User: How does this nanobody sit on its target, PTS Lac IIA from Bombilactobacillus mellis?

Target: MEETQLMQIIAQSGTAQSLCQEALNCFQQQQLETGLNKVHQAQTCLKAAQKVHGELLQEFAQENSTETNLLLIHAEDHLTAAETIYALMDNFKVIYQQLEGKK

Starting nanobody: QVQLQESGGGLVQAGGSLRLSCAASGSDESPGVTGWYRQAPGKQRELVAAIIEDGEIIYANSVKGRFTISRDNAANTVYLQMNSLKPEDTAVYYCNVLAVTEDDEAEDYWGQGTQVTVSS

In silico complex, binder last:
């Protein structure tokens, strides 16, 4: 049960990170619309990971569990990384828009 | 629309091998995770293996060392090589993608599944 949830968090967060990186590549190539679509897809993946993570935390609280293992740590690392890069995507969008505007 | 086609299941004796394939086609909006799940009768669907766009691979403990996931990007196909099969591996195997709906929600999109039956 928890193994599947942890693996889902890792995979969905990893996909969100990858999509954010692809979006940055699009911004660098002045493909703003394509890049923003990838940011939207990243947000969707991140929301899915966050939902699974919330369900897992609620289950741990109900069972009074404080169990820690490497898979849990790996999942938390991926989720945090995805949240961090996603939070910066609007800043990157503005930066590249300003660079394009300097014709 | 994303379309998934699973194949390669069947009946095999314990200790045997099978190779599953999942071909994806249709939508250019399919950014989801490519992975394999399985569901035995009366059990919850569980993630067996996943491969992430950056090449990271994860496996469920129950299949580590026996199963190998791989991807052929040119063919848009993901494979699951299953070796040293056990009766406990008997299940319907599904591949999935995570798709974005028109309502901006994440939704799992599943194939029809392929039956794997491992006899003792």
């Amino acid at each position: 049960m928890e193994e599947t949830q942890l693996m889902q968090i890792i995979a969905q967060s990893g996909t969100a990170q990858s999509l954010c990186q692809e979006a940055l590549n699009c911004f660098q190539q002045q493909q703003l619309e394509t890049g923003l679509n990838k940011v939207h897809q990243a947000q969707t993946c991140l929301k899915a990971a966050q939902k699974v993570h919330g369900e897992l935390l609620q289950e741990f609280a109900q069972e009074n569990s404080t169990e820690t293992n490497l898979l849990l740590i790996h999942a938390e690392d991926h989720l945090t990384a995805a949240e961090t890069i996603y939070a910066l995507m609007d800043n990157f969008k503005v930066i590249y828009q300003q660079l394009e505007g300097k014709k | 629309q994303v379309q998934l086609q699973e194949s390669g299941g069947g009946l095999v004796q314990a200790g045997g091998s099978l190779r599953l394939s999942c071909a994806a086609s249709g939508s250019d909006e399919s950014p989801g995770v490519t992975g394999w799940y399985r569901q035995a009768p009366g059990k919850q669907r569980e993630l067996v293996a996943a491969i992430i766009e950056d090449g990271e691979i994860i496996y469920a403990n129950s299949v580590k060392g026996r199963f190998t996931i791989s991807r052929d990007n040119a063919a848009n196909t993901v494979y699951l090589q299953m070796n040293s099969l056990k009766p406990e591996d008997t299940a319907v195997y599904y591949c999935n993608v995570l798709a974005v709906t028109e309502d901006d929600e994440a939704e799992d999109y599943w194939g029809q599944g392929t039956q794997v039956t491992v006899s003792s």

Model: It lies across the target's helices. With each chain numbered sequentially, its Val33, Leu47, Ile52 and Ile58 cover the target's stretch from Thr4 to Gly14. In CDR3, Leu98 meets the target's Gln12 and Cys45, and Val100 meets Gln41 and Thr44. The binder's Tyr37 hydrogen-bonds to Gln8, Glu56 to His74 and His78, and Asp104 to His40. All structures and binding effects here are computed and would need experiments to confirm them.

User: With that as the template, what do the binder mutations Ile52Leu and Leu98Phe do?

Model: Predicted affinity decreases sharply, and no reliable pose emerges. In the template, Ile52 rests on the target's Ile10, Ala11 and Gly14. Different branching there, or a rigid ring at 98, may fit poorly.

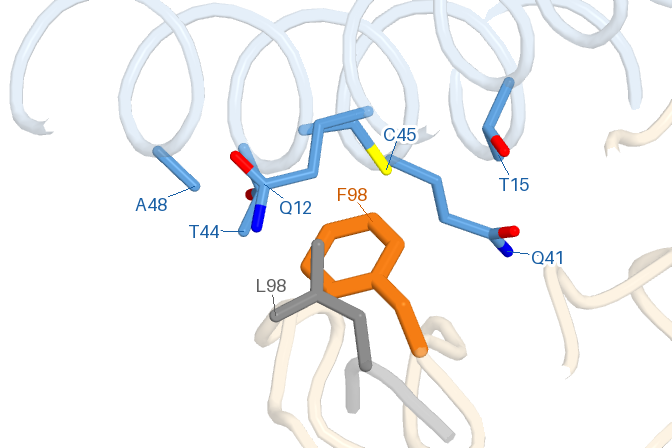
Leu98Phe is overlaid on the template pose near the target's Gln12 and Cys45, with the old side chain gray, the new one orange and target residues blue. Dashes in these pictures mark polar contacts in a single prediction; only those that persist from model to model count as bonds in the text.

User: What about Val33Tyr, Tyr59Met and Ala106Ser?

Model: They are expected to hurt badly, leaving the pose uncertain. Val33 sits against the target's Ala11 and Gln12, where tyrosine may be too large. Ala106's contact with Thr44 and Tyr59's faint ones could also matter.

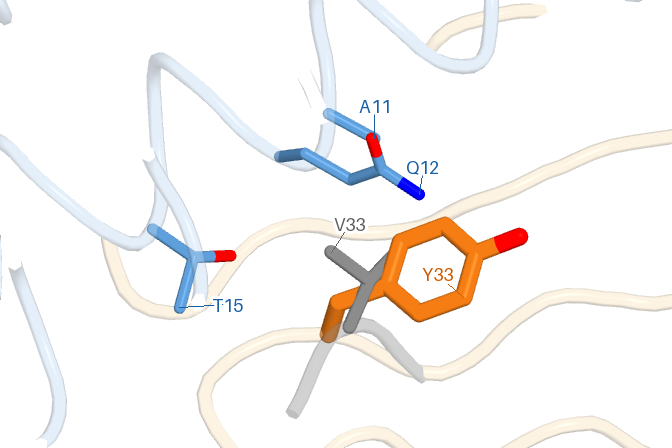
Val33Tyr is overlaid on the template pose by the target's Ala11, Gln12 and Thr15.

User: And Val33Met with Tyr59Arg?

Model: Predicted affinity decreases, again without a dependable pose. Methionine also outgrows valine, so space may be limited at 33, though the new charge at 59 could be responsible instead.

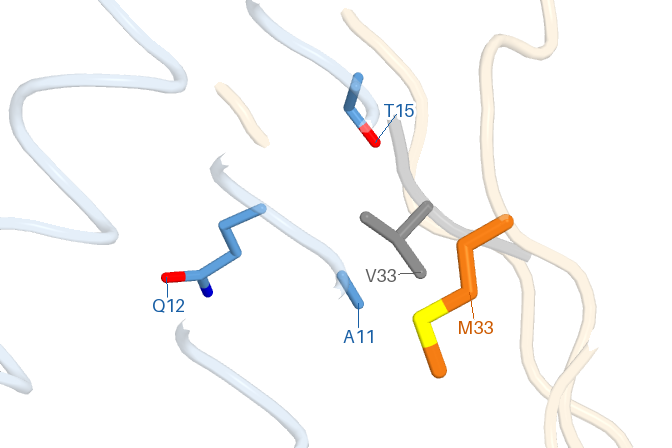
Val33Met appears beside the target's Ala11, Gln12 and Thr15.

User: How do Glu53Gln and Tyr59Trp fare?

Model: Predicted affinity is essentially unchanged. Glu53 lies near the target's similarly charged Glu22, whereas neutral Gln53 hydrogen-bonds to it and, through a backbone bond, to Thr15. Trp59 only grazes Met7. Val33 loses its packing and Ile52 leaves Ile10, perhaps offsetting the gains. The template stays.

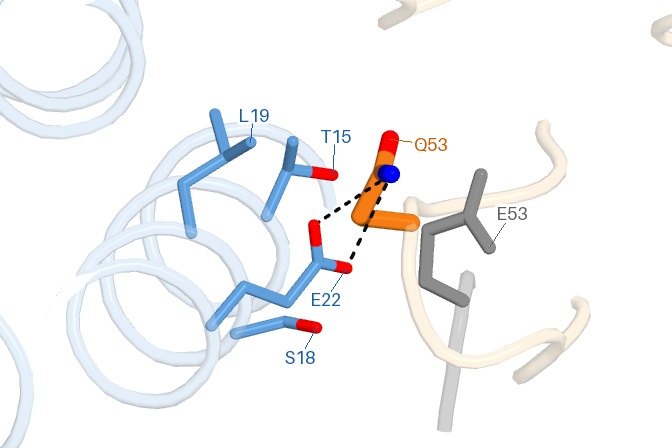
Glu53Gln is shown with the target's Thr15, Ser18, Leu19 and Glu22.

User: What happens with Glu56Asp and Asp104Ile?

Model: The pair is expected to hurt greatly, and its placement is unresolved. The shorter aspartate may not reach the target's His74 and His78, and isoleucine's side chain cannot hydrogen-bond to His40.

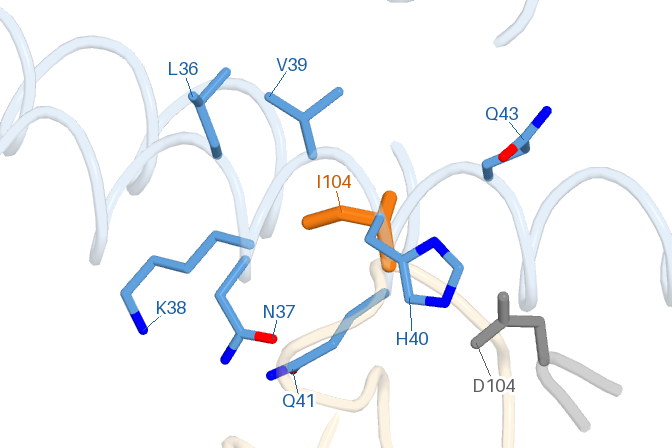
Asp104Ile is overlaid on the template pose near the target's His40 and Gln41.

User: Pro31Phe and Glu56Leu?

Model: Predicted affinity decreases steeply, with no trustworthy pose. Leucine lacks the carboxylate that bonds to the target's histidines. Pro31 only brushes Gln41, but replacing it could loosen CDR1.

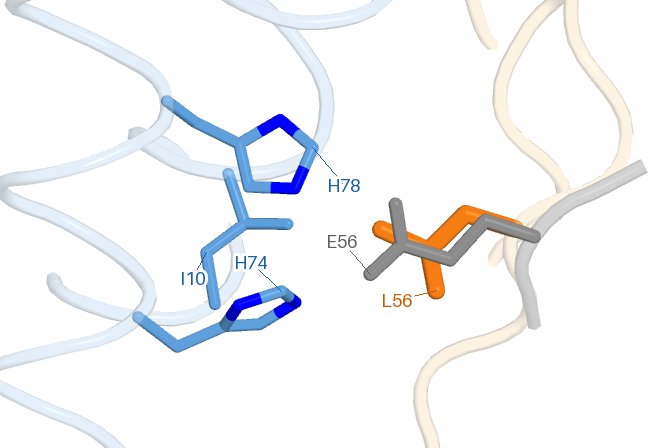
Glu56Leu is overlaid on the template pose by the target's Ile10, His74 and His78.

User: What does Ala50Gly with Leu98Phe give?

Model: A decrease in predicted affinity, and an uncertain pose. Glycine removes a methyl group near the target's Ala11 and adds flexibility. Both candidates containing Phe98 lose ground, which casts suspicion on the ring without isolating it.

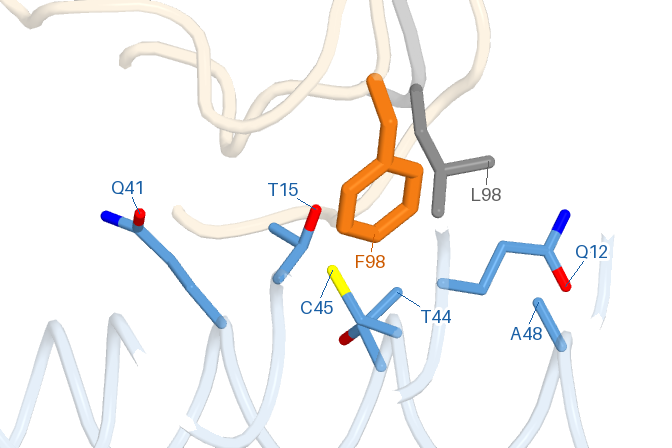
Leu98Phe is overlaid on the template pose among the target's Gln12, Thr44 and Cys45.

User: How about Pro31Glu and Ile52Tyr?

Model: These are expected to hurt considerably, and no clear pose forms. Position 52 faces the target's small Ala11 and Gly14, so the helix runs close and may leave tyrosine little room. Losing proline could contribute too.

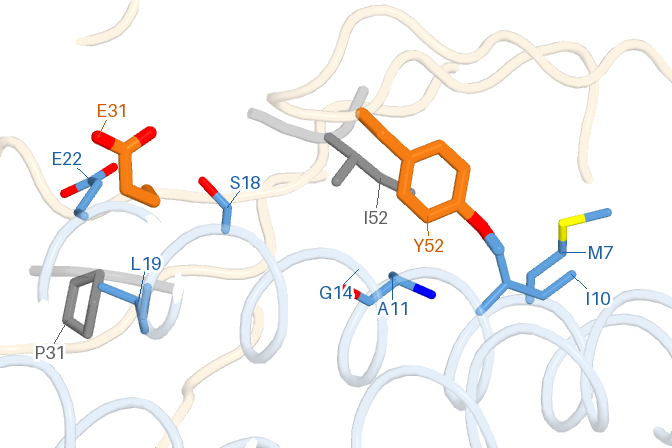
Ile52Tyr and Pro31Glu are shown, with target residues including Ile10, Ala11 and Gly14.

User: And Asp54Ser with Val100Ile?

Model: Predicted affinity increases, and this candidate becomes the template. Ile100 keeps valine's contacts with the target's Gln41 and Thr44, perhaps filling the space better. Ser54 grazes Ser18, where aspartate had no stable contact, and removes a negative charge. Ile52 loses Ile10. Either mutation could account for the gain.

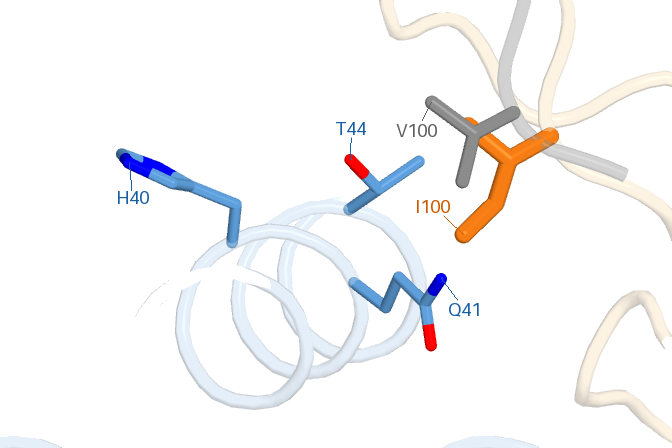
Val100Ile is shown against the target's His40, Gln41 and Thr44.

User: What do Gly32Tyr and Ile52Ala do?

Model: They are expected to help, and both carry forward. Gly32 hardly reaches the target's Thr15, while Tyr32 lies against Thr15 and Cys45. Ala52 trades isoleucine's packing for light contact with Ala11 and Thr15. Plausibly the ring fills vacant space while alanine eases the fit, but their effects cannot be separated.

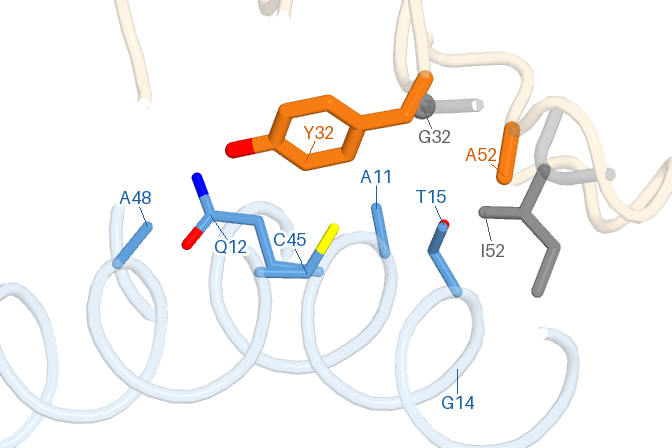
Gly32Tyr and Ile52Ala appear with the target's Ala11, Gly14, Thr15 and Cys45.

User: Ser54Lys and Tyr59Leu?

Model: Predicted affinity decreases sharply, without a reliable pose. Ser54 and Tyr59 only skim the target's Ser18 and Met7, respectively, so the contacts explain little. Tyr59 might instead support the nanobody's own structure.

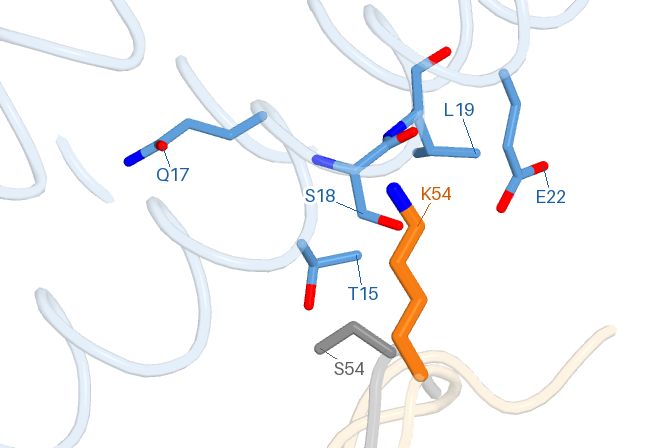
Ser54Lys is overlaid on the template pose near the target's Ser18 and Glu22.

User: What comes of Tyr32Arg and Ile100Asp?

Model: They are expected to hurt severely, and the pose is undetermined. Both put charges where the template packs against uncharged target residues: Thr15 and Cys45 for position 32, Gln41 and Thr44 for 100. Shedding water from those charges is probably costly.

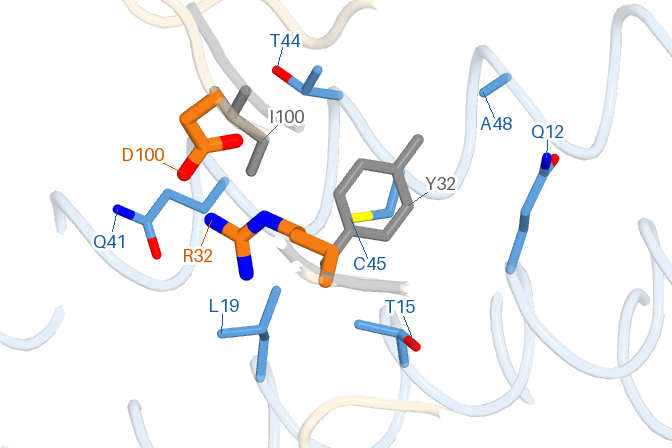
Tyr32Arg and Ile100Asp are overlaid on the template pose around the target's Thr15, Gln41, Thr44 and Cys45.

User: How do Ile58Phe and Glu102Gly compare with the template?

Model: Predicted affinity decreases greatly, with no convincing pose. Ile58 nestles against the target's hydrophobic Met7 and Ile10, where a ring may be too bulky. Glu102 has no lasting target contact, but glycine could make CDR3 floppier.

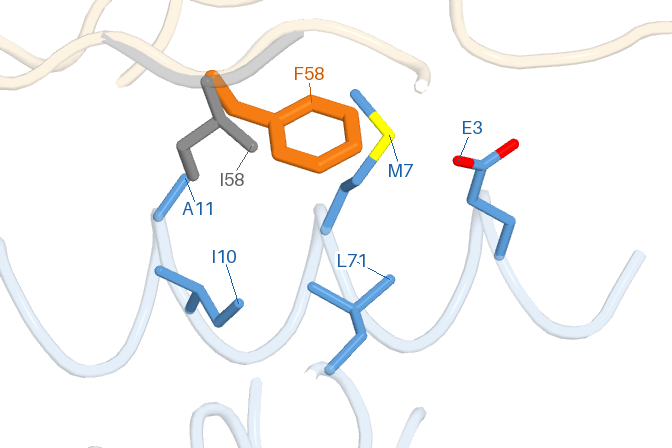
Ile58Phe is overlaid on the template pose by the target's Met7, Ile10 and Ala11.

User: And Tyr59Ile with Asp104Thr?

Model: This candidate is expected to hurt substantially, and it adopts a different pose. Asp104 bonds to the target's His40 and Thr44, whereas Thr104 ends up at Gln12 and Cys45. Ile59 has no persistent contact. Losing the His40 anchor may allow the shift.

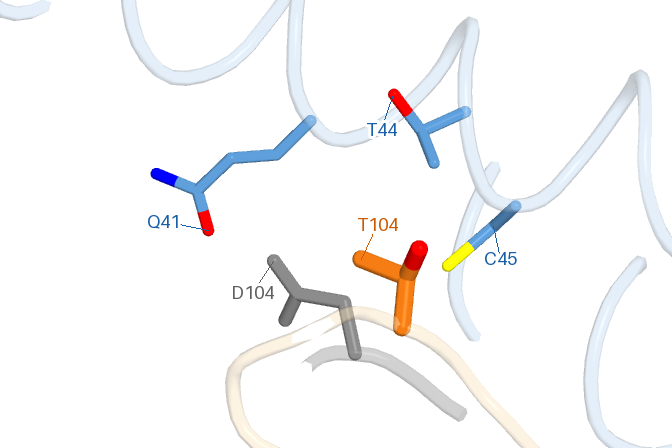
Asp104Thr is shown by the target's Gln41, Thr44 and Cys45, with the old binder overlaid on the new pose.

User: What about Ala52Ser, Leu98Ser and Ile100Asn?

Model: There is a large decrease in predicted affinity, and the placement is uncertain. Each swaps a nonpolar side chain for a polar one, probably sacrificing Leu98's packing on the target's Gln12 and Ile100's on Gln41 and Thr44. Even polar target residues offer carbon surfaces to pack against.

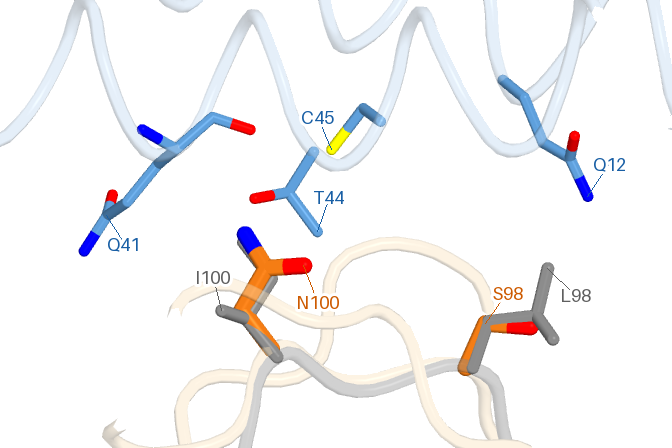
Ile100Asn and Leu98Ser are overlaid on the template pose near the target's Gln12, Gln41 and Thr44.

User: Tyr32His and Tyr59Arg?

Model: Together they are expected to hurt badly, and no firm pose results. Histidine's smaller, more polar ring may cover the target's Thr15 and Cys45 less well. However, Arg59 also appears in an earlier weakened candidate, so the cause is ambiguous.

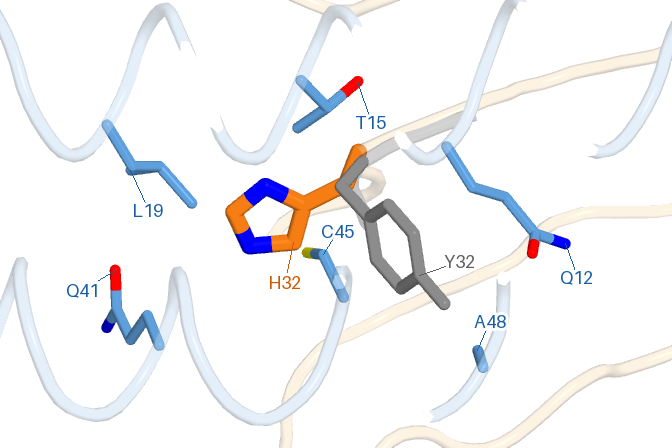
Tyr32His is overlaid on the template pose beside the target's Thr15, Leu19 and Cys45.

User: What do Glu53Arg and Thr101Val change?

Model: Predicted affinity increases, making this the new template. Glu53 has no stable contact in the preceding one, but Arg53 forms a salt bridge with the target's Glu22, lies along Thr15 and Leu19, and makes a backbone hydrogen bond with Thr15. It does approach the positive Lys38.

Tyr32 also gains contact with Leu19 and hydrogen bonds to Thr15 and Gln41, while Ile100 loses Gln41. Position 101 makes no steady contact before or after, so arginine is the likelier contributor.

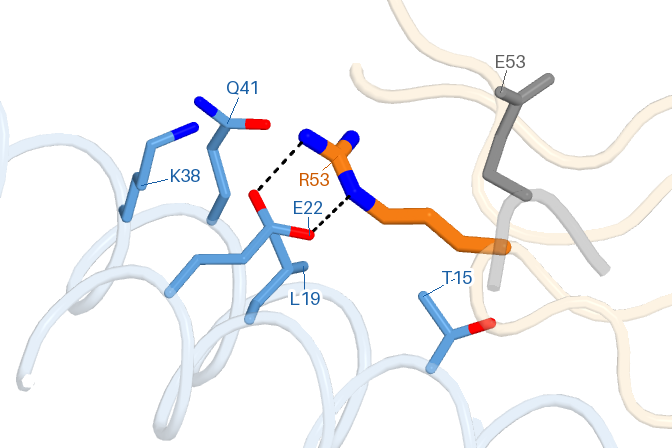
Glu53Arg is shown with the target's Thr15, Leu19, Glu22 and Lys38.

User: And Tyr32Phe, Ile58Leu and Asp104Trp?

Model: They are expected to help, and all are kept. Phe32 gives up tyrosine's hydrogen bond to the backbone of the target's Gln41 but retains the packing, suggesting that the ring matters more than the hydroxyl. Leu58 keeps isoleucine's contacts. Trp104 preserves a hydrogen bond to His40, adds packing on His40 and Gln41, and makes a backbone bond with Thr44.

Ile100 regains Gln41, while Glu56 stops packing on His78 and Ala60 leaves Met7. Tryptophan's broader contact may drive the gain, though no candidate isolates it.

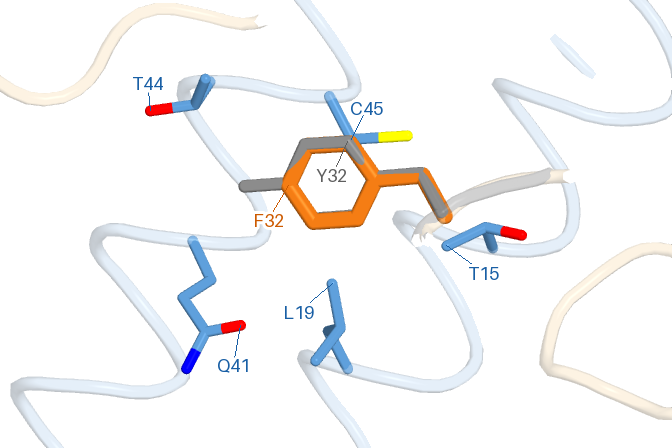
Tyr32Phe is shown among the target's Thr15, Leu19, Gln41, Thr44 and Cys45.

User: Which design comes out best overall?

Model: That last candidate, with a confidently modelled interface and a large increase in predicted affinity over the start. It carries Gly32Phe, Ile52Ala, Glu53Arg, Asp54Ser, Ile58Leu, Val100Ile, Thr101Val and Asp104Trp.

Its sequence is: QVQLQESGGGLVQAGGSLRLSCAASGSDESPFVTGWYRQAPGKQRELVAAIARSGEILYANSVKGRFTISRDNAANTVYLQMNSLKPEDTAVYYCNVLAIVEDWEAEDYWGQGTQVTVSS

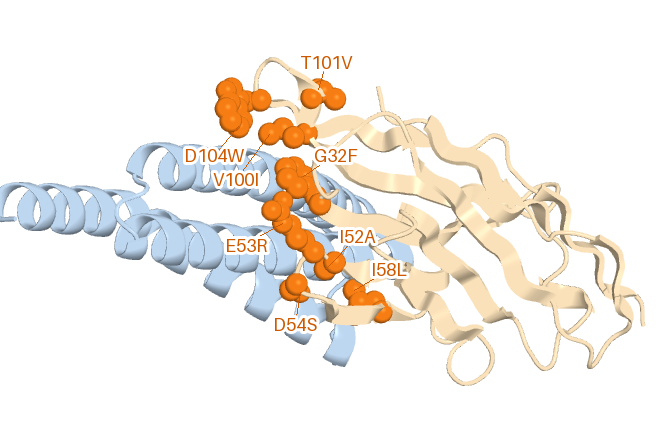
The whole complex shows the target in pale blue, the binder in pale orange and the side chains changed from the start as orange spheres.

User: So what does this target want from a binder?

Model: The predictions favor a largely nonpolar aromatic ring at binder position 32, spanning the target's Thr15, Leu19, Gln41, Thr44 and Cys45. They favor arginine at 53 to pair with Glu22, and a side chain at 104 that hydrogen-bonds to His40, with tryptophan adding packing.

Around these, they favor compact residues at 33 and 52 against Ala11, and aliphatic ones at 58 for Met7 and Ile10, at 98 for Gln12, and at 100 for Gln41 and Thr44. Glu56's bond to His78 persists, as do the framework contacts of Tyr37 with Gln8, Leu47 with Thr4 and Met7, and Asn61 with Glu3.

Because mutations come in groups, the cautions are tentative. The predictions disfavor rings at 33, 52, 58 and 98, charge at 32 or 100, small polar residues at 98 and 100, and replacing Pro31 or Glu56. They also argue against nonaromatic residues at 59, despite how little that position touches the target.